# Fitting a nanobody to a LUD domain

The surface this nanobody covered was made of a helix, a short strand and the loops at either end of that strand. It belonged to our target, a LUD domain-containing protein from Neptuniibacter.

Target sequence: MEKLKRKLSLLNVPVYEIQEDSELTNVLYQHLDQLGEELVSAPLKLYFGTHNVDAATSDNQLNVIVFQTLLAVEESSILFVDKGVNDNINLLNVSHYSALIVQERNIVDSIEVALHRISSASGYYNNYMEIISPDSIPSNSIIIIKKD

Starting nanobody: QVQLVESGGGSVQAGGSLRLSCAASGNVRSLAAMGWFRQGPGKEREGVASIDLRLGTTYYTDSVKGRFTISQDNAKNTIYLQMNSLKPEDTAMYFCAGGPYVVVGRIKEEDYDYWGRGTQVTVSS

Computed backbone of the complex, before any changes:
């Protein structure tokens, strides 16, 4: 994963590491604190990759949309992001904060390995997938690497 | 549309234990949070415990910390509330709730869209 982290660092994409999923909220507060005190004082509202966070959630709470990645490519830092069952929402381009969770065990060496694993995994449950190059990661996004 | 069905309520002596269950059905993939609320005699309904269904993070109201444990079985779309060291003031109708997002550290009715019918818990001296 060192090539992945190095490339993201060169692109100024924030990267954090966690051991347990329960650490995610602390990492999110740490990151938002670096952006400003006002952002830290509001309750943190977490959405998971499948929900519309538009005008229907019009309170002043901080919204973070959490995505799981299916795979990440070590050589190129390309991400295969699970978008859930709702294809009509471009969550990565909205004004919300996004967290992309990358499982260490799902980091593969090359795009060829990634494509092989996807074609071998027959368990798509109406979920949509987005392939994102590291240059296309929105500025309001952070990467969370979950260590094995 | 999500349906929530509670079970496991009953009567118990102070110091005893009960385990509540709440099974979710329907569009369960829309849920990010589930939790337990309770309403005692002459009181407003209050949050008890909640769980982030994706991350597993749990939250508790202060009066139950260390005595109650919320948990989930994702394969069965079910959450549980293990209630230990029960006190007479825990007597209430307990409601299961589900919602589309998690508010970190907060258990409020306004954040939950779906509700069960409730199960009675009675703790006698």
């Amino acid at each position: 994963m060192e090539k992945l982290k190095r490339k993201l660092s060169l692109l100024n994409v924030p990267v954090y590491e966690i051991q347990e999923d329960s650490e995610l909220t602390n990492v999110l507060y740490q990151h938002l604190d670096q952006l400003g005190e006002e952002l830290v004082s509001a309750p943190l509202k977490l959405y998971f990759g499948t929900h519309n966070v538009d005008a229907a959630t019009s309170d002043n709470q901080l919204n973070v949309i959490v995505f799981q990645t299916l795979l990440a490519v070590e050589e190129s830092s390309i991400l295969f992001v699970d978008k859930g069952v709702n294809d009509n929402i471009n969550l990565l381009n909205v004004s919300h904060y996004s967290a992309l969770i990358v499982q260490e065990r799902n980091i593969v060496d090359s795009i060829e390995v990634a494509l092989h694993r996807i074609s071998s995994a027959s368990g798509y449950y109406n979920n949509y997938m987005e392939i994102i190059s590291p240059d296309s990661i929105p500025s309001n996004s952070i990467i969370i690497i979950k260590k094995d | 549309q999500v349906q929530l069905v509670e079970s496991g309520g009953g009567s118990v002596q102070a110091g005893g234990s009960l385990r509540l269950s709440c099974a979710a059905s329907g569009n369960v993939r829309s849920l990010a949070a589930m939790g337990w609320f309770r309403q005692g005699p002459g009181k407003e309904r209050e949050g008890v415990a909640s769980i982030d269904l994706r991350l597993g993070t749990t939250y508790y109201t202060d009066s139950v910390k260390g005595r109650f444990t919320i948990s989930q079985d994702n394969a069965k779309n079910t959450i549980y509330l293990q209630m230990n060291s029960l006190k007479p003031e825990d007597t209430a109708m307990y409601f299961c709730a589900g919602g589309p997002y998690v508010v970190v550290g907060r258990i409020k009715e306004e954040d939950y869209d779906y509700w069960g019918r409730g199960t009675q818990v009675t703790v006698s001296s």

Nothing here was measured: every structure and every effect on binding was predicted by computer. Numbering runs sequentially along each chain, not by an antibody scheme.

At the start, the binder's CDR3 loop lay along the strand, with V102 and V104 making backbone hydrogen bonds to target L46 and L44. Nearby, A32 from CDR1 and D52, R54 and L55 from CDR2 gathered around target F48. Each mutant was built on, and compared with, the best design so far, which I'll call the reference. All swaps were in the binder.

## 1. L55F

L55F was predicted to perform far worse than the reference. The leucine had rested against target D21, L24 and F48, bridging helix and strand. With phenylalanine, no reliable bound arrangement emerged, perhaps because a rigid ring could not fit where the branched leucine had.

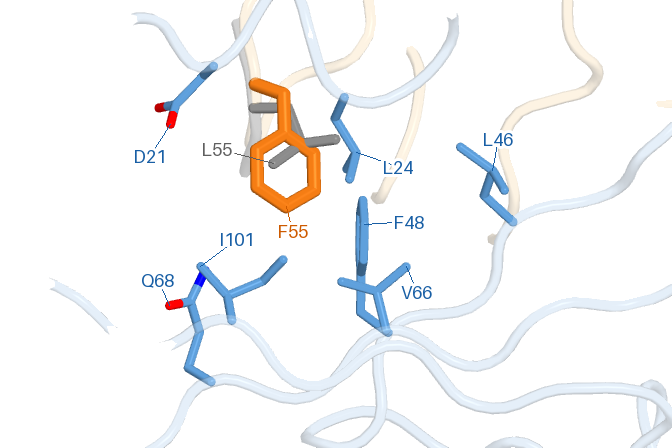
L55F near target D21, L24 and F48, with the old side chain in gray, the new one in orange and target residues in blue. In every panel, a dashed line is a polar contact in that particular model; the text goes by what most predictions agree on, which may be fewer bonds.

## 2. V102E+V103Y

V102E+V103Y was one to drop, with much weaker predicted binding. V102 had paired its backbone with target L46, while V103 leaned on target P43 and K45. The mutant could not be placed with confidence. Burying a charge or adding a bulky ring could each have disturbed that pairing.

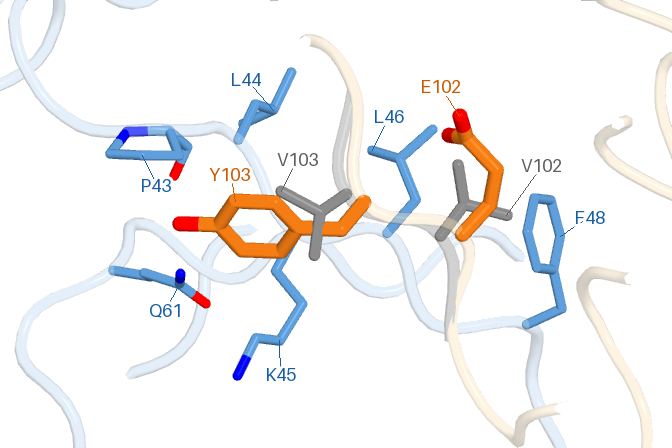
V102E+V103Y laid onto the earlier design's pose, beside target P43, K45 and L46.

## 3. Y101Q

The affinity of Y101Q was estimated to be far below the reference's. This CDR3 tyrosine had lain against target K45 and Y47, and without it the binding geometry became uncertain. A ring offers a broad face to a lysine's carbon chain or to another ring, which a slim, polar glutamine probably could not replace.

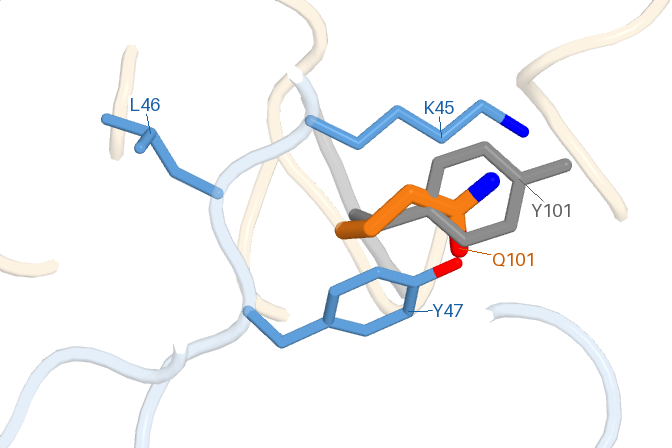
Y101Q beside target K45, L46 and Y47.

## 4. R54E+R106S

R54E+R106S was predicted to outperform the reference, and took its place. Glutamate kept the arginine's contact with target F48 and also reached target H51, forming a hydrogen bond. In CDR3, R106 had only grazed target P43 and Q61, and serine made no lasting contact. The new bond or the reduced positive charge may have helped, but neither swap was tested alone.

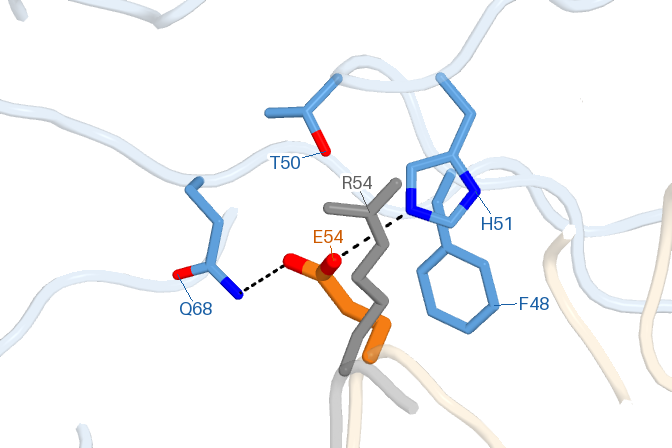
R54E beside target F48 and H51.

## 5. A32V+P100Y

A32V+P100Y was discarded, its modelled binding far poorer. A32 had sat against target F48, and P100 in CDR3 had just brushed target Y47. No trustworthy complex came out. Valine may have crowded the target's ring, or replacing the rigid proline may have reshaped CDR3.

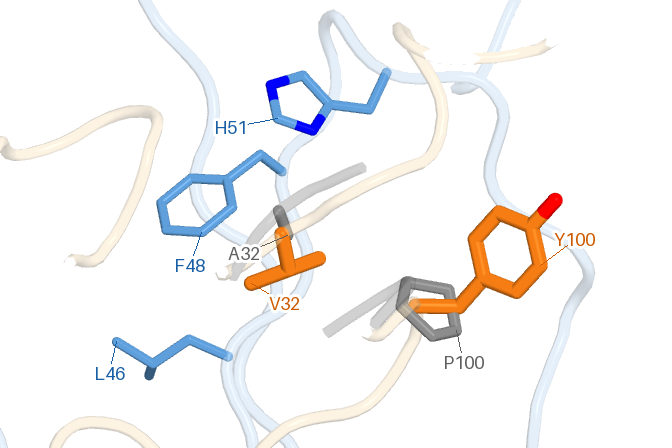
A32V+P100Y laid onto the earlier design's pose, near target L46, F48 and H51.

## 6. E54W+Y101Q

For E54W+Y101Q, estimated affinity fell far short of the reference's. The swaps removed the glutamate bonded to target H51 and the ring lying on target K45 and Y47, leaving the nanobody's position unresolved. Y101Q had been very costly by itself, so this told us little about tryptophan.

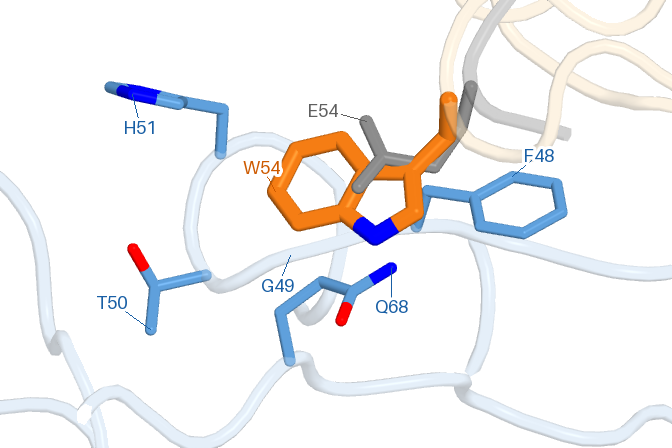
E54W near target F48, H51 and Q68.

## 7. Y101R

Y101R fared far worse than the reference in the prediction. Again the tyrosine's packing against target K45 and Y47 gave way to an uncertain complex. Arginine is long but has no aromatic ring, and its positive charge may have been unwelcome beside the lysine.

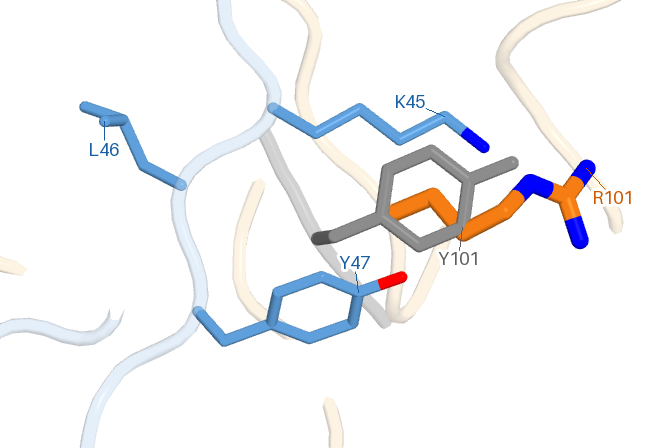
Y101R laid onto the earlier design's pose, beside target K45 and Y47.

## 8. V104M

V104M was another to drop, computed to bind much more weakly. Valine had nestled among target T25, Y29, L44 and L46. Methionine kept only the two helix residues, T25 and Y29, and lost the backbone bond to target L44. The bond from binder E54 to target H51 went too. The longer chain plausibly lifted CDR3 away from the strand.

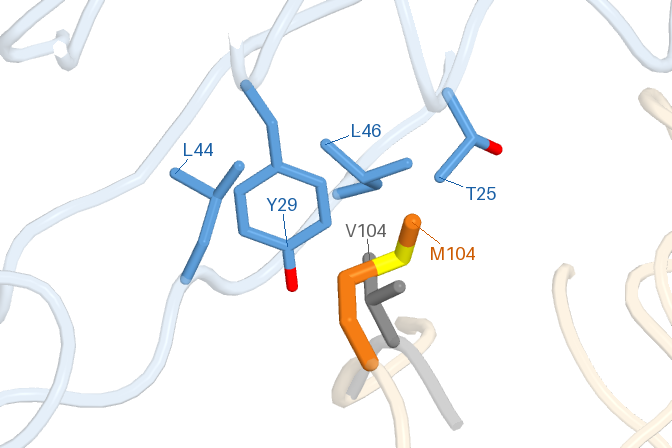
V104M among target T25, Y29, L44 and L46.

## 9. Y101I+V103I

The estimated affinity of Y101I+V103I was much lower than the reference's. Binder I103 touched target P43 and K45 just as valine had, while binder I101 held target Y47 but no longer reached K45. That made the missing tyrosine the likelier cause, in keeping with the earlier swaps there, though a cost at 103 could not be excluded.

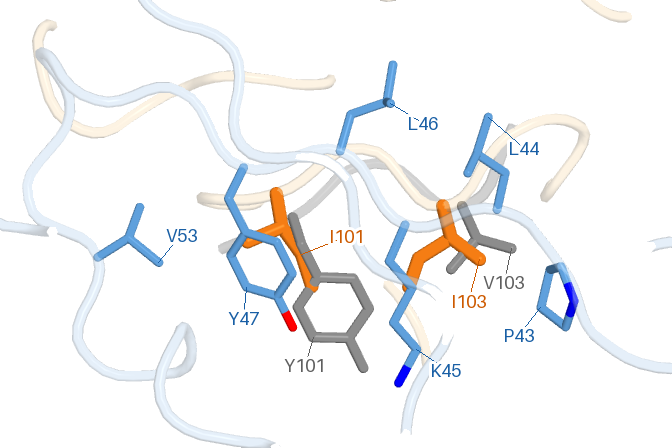
Y101I+V103I along target P43, K45 and Y47.

## 10. T57N

T57N was predicted to perform better and became the new reference. This CDR2 threonine had hardly reached target S22, on the helix. Asparagine settled against that serine and hydrogen-bonded to its backbone. Its amide extends farther than threonine's hydroxyl, which probably closed the gap, and here the gain belonged to a single swap.

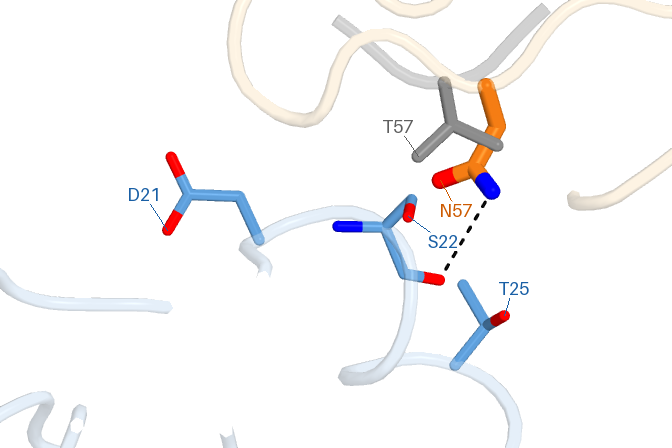
T57N beside target D21, S22 and T25.

## 11. V104F

V104F was set aside, with far weaker binding expected. Valine had fitted between target T25 and Y29 on one side and L44 and L46 on the other. Phenylalanine yielded no dependable placement. As with methionine, being hydrophobic was apparently not enough in so confined a space.

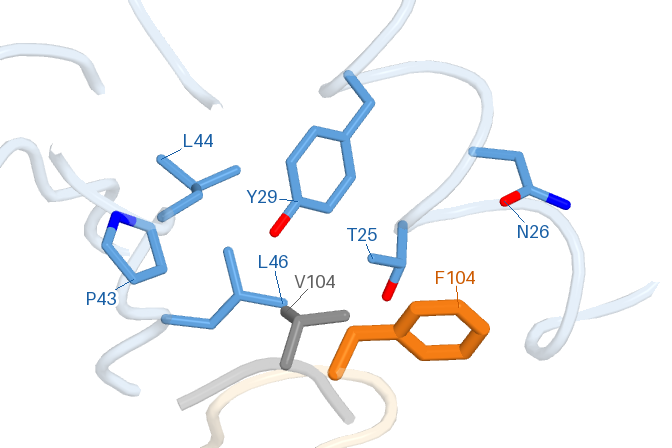
V104F among target T25, Y29, L44 and L46.

## 12. E54W+P100L

E54W+P100L had a computed affinity far below the reference's. Tryptophan spread across target F48, H51 and Q68 but lacked glutamate's hydrogen bond, and leucine lost proline's faint touch on target Y47. Those contacts did not readily explain so large a fall. Proline may have been holding CDR3 in shape, but the pairing left that open.

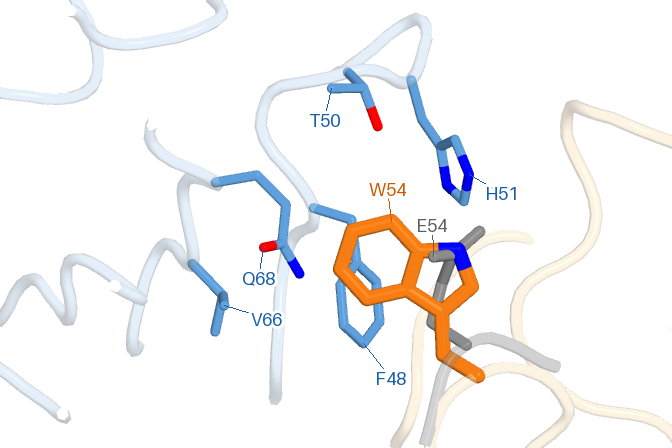
E54W beside target F48, H51 and Q68.

## 13. V104A

V104A was modelled as performing far worse than the reference. Of valine's four target partners, alanine retained only T25, and the backbone bond to target L44 disappeared. A new hydrogen bond from binder Y101 to target K45 did not compensate. So this hollow seemed to need filling accurately, with too little side chain harmful as well as too much.

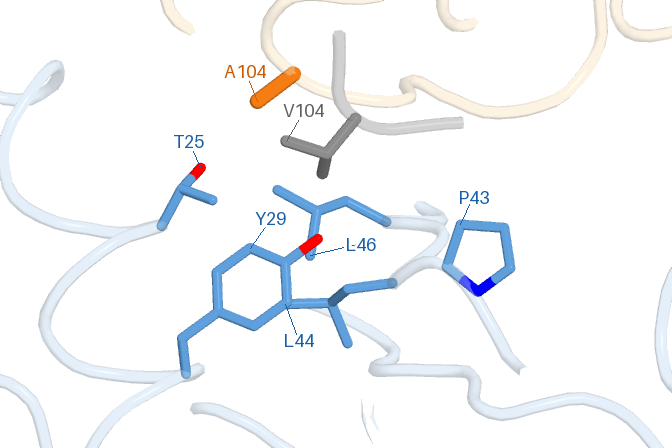
V104A among target T25, Y29, L44 and L46.

## 14. R29S+E54Y

R29S+E54Y was a keeper, predicted to bind better, and became the reference. In CDR1, R29 had by then only skimmed target H51, N52 and V85, and serine skimmed H51 alone. Tyrosine at 54 stayed against target F48 but gave up the hydrogen bond to H51, so that bond was evidently dispensable. Ring-on-ring packing may have helped, as may shedding a flexible, little-used arginine; the contacts could not decide between them.

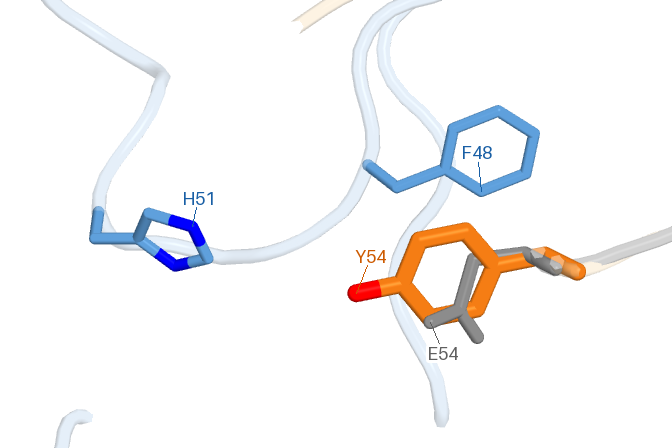
E54Y beside target F48 and H51.

## 15. L55A

The affinity of L55A was estimated to be far lower than the reference's. Alanine preserved a backbone bond that leucine had been making to target S22, but lost the packing against target D21, L24 and F48. Binder Y54 picked up D21 and L24 and hydrogen-bonded to target Q68, without rescuing the mutant. Taken with L55F, this suggested a site suited to leucine's size and shape.

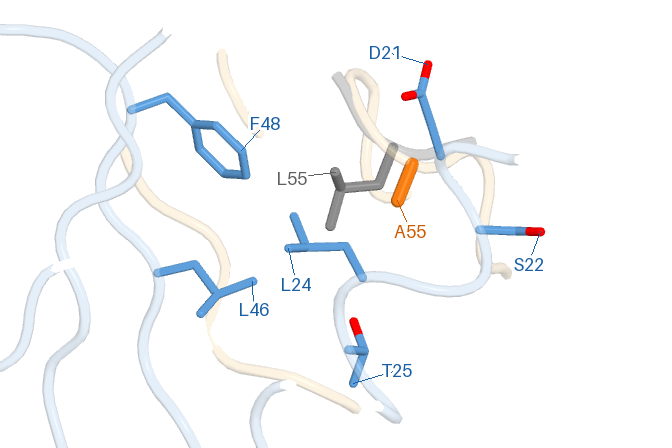
L55A near target D21, S22, L24 and F48.

## 16. V102L+V104W

V102L+V104W was dropped, its predicted binding far weaker. In the reference, these valines supplied the backbone bonds to target L46 and L44, and V102 also pressed against target L46 and F48. Enlarging both left no convincing complex. Given the other results at 104, tryptophan was the natural suspect, although leucine's share remained unknown.

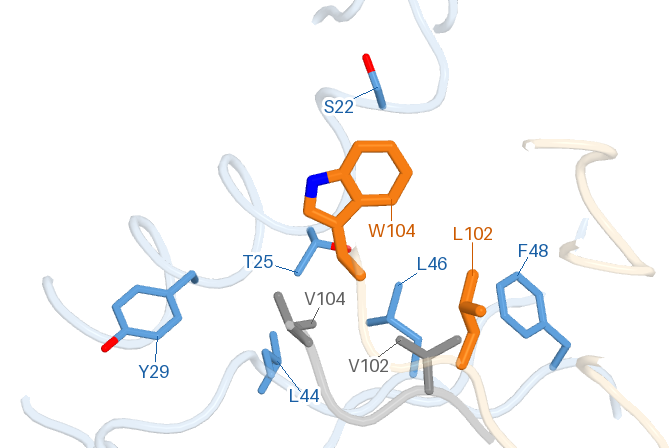
V102L+V104W near target T25, Y29, L44, L46 and F48.

## 17. S30N+D52N

S30N+D52N was predicted to perform on par with the reference, which stayed in place. In CDR1, S30 had by then no stable partner, whereas N30 hydrogen-bonded to target H51. Binder position 52 traded a glancing contact with target T25 for equally light ones with L46 and F48. Further bonds appeared from the backbone of binder S29 to target H51, and from binder N57 to target T25. These may merely have replaced bonds to water, bringing no net gain.

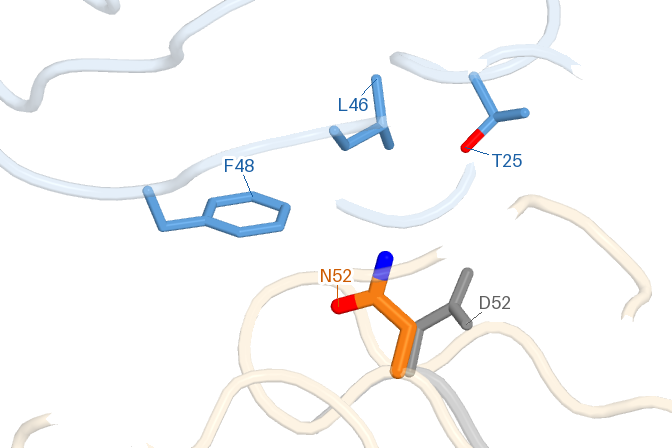
Binder D52N near target T25, L46 and F48.

## 18. L55F+N57I

For L55F+N57I, estimated affinity was far beneath the reference's. Phenylalanine kept target F48 but exchanged D21 and L24 for V66 and Q68. Isoleucine, which has no polar side-chain group, lay against target D21, and both hydrogen bonds to target S22 were lost. Binder D52 also replaced A32 against target F48, suggesting that the nanobody had shifted as its hold on the helix loosened.

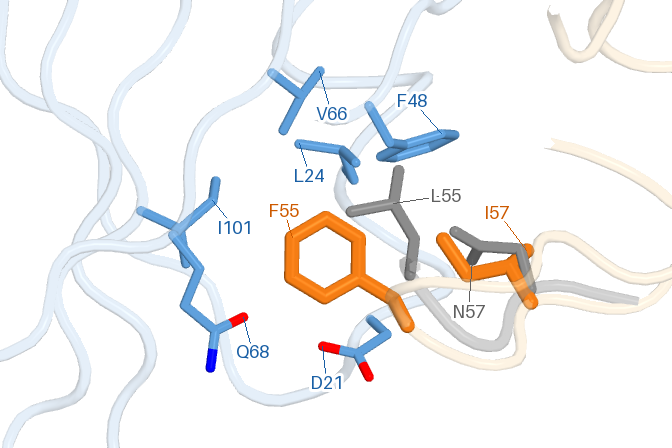
L55F+N57I with the old binder laid onto the new pose, near target D21, L24, F48, V66 and Q68.

## What the target wanted

The best design was mutant 14, predicted to bind far better than the start and with a confidently modelled interface. It carried R29S+R54Y+T57N+R106S, position 54 having passed through glutamate on the way.

Final nanobody: QVQLVESGGGSVQAGGSLRLSCAASGNVSSLAAMGWFRQGPGKEREGVASIDLYLGNTYYTDSVKGRFTISQDNAKNTIYLQMNSLKPEDTAMYFCAGGPYVVVGSIKEEDYDYWGRGTQVTVSS

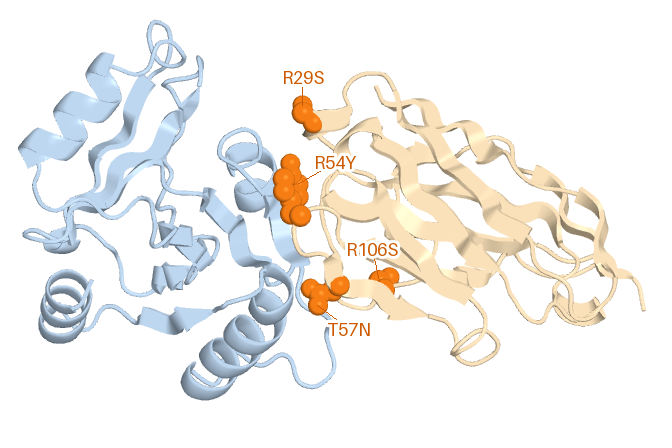
The whole final complex, with the target in pale blue, the binder in pale orange and side chains that differ from the start as orange spheres.

The predictions favored leaving the core of CDR3 intact. That meant tyrosine at 101 against target K45 and Y47, and valines at 102 to 104, with backbone bonds to target L46 and L44. Position 104 called for valine's compact, branched shape, while the evidence at 102 and 103 came only from paired swaps.

In CDR2, they favored leucine at 55, spanning target D21, L24 and F48, and asparagine at 57, reaching the backbone of target S22. Tyrosine at 54 and the small A32 of CDR1 completed the cover over target F48. That tyrosine, like the serines replacing the peripheral arginines at 29 and 106, was favored only as part of a pair.

They argued against larger or smaller side chains at 55 and 104, against losing the ring at 101 and, less certainly, against replacing P100. Extra hydrogen bonds alone did not ensure better predicted binding. The gains came from adjusting the edges of the interface while its closely fitted center was preserved.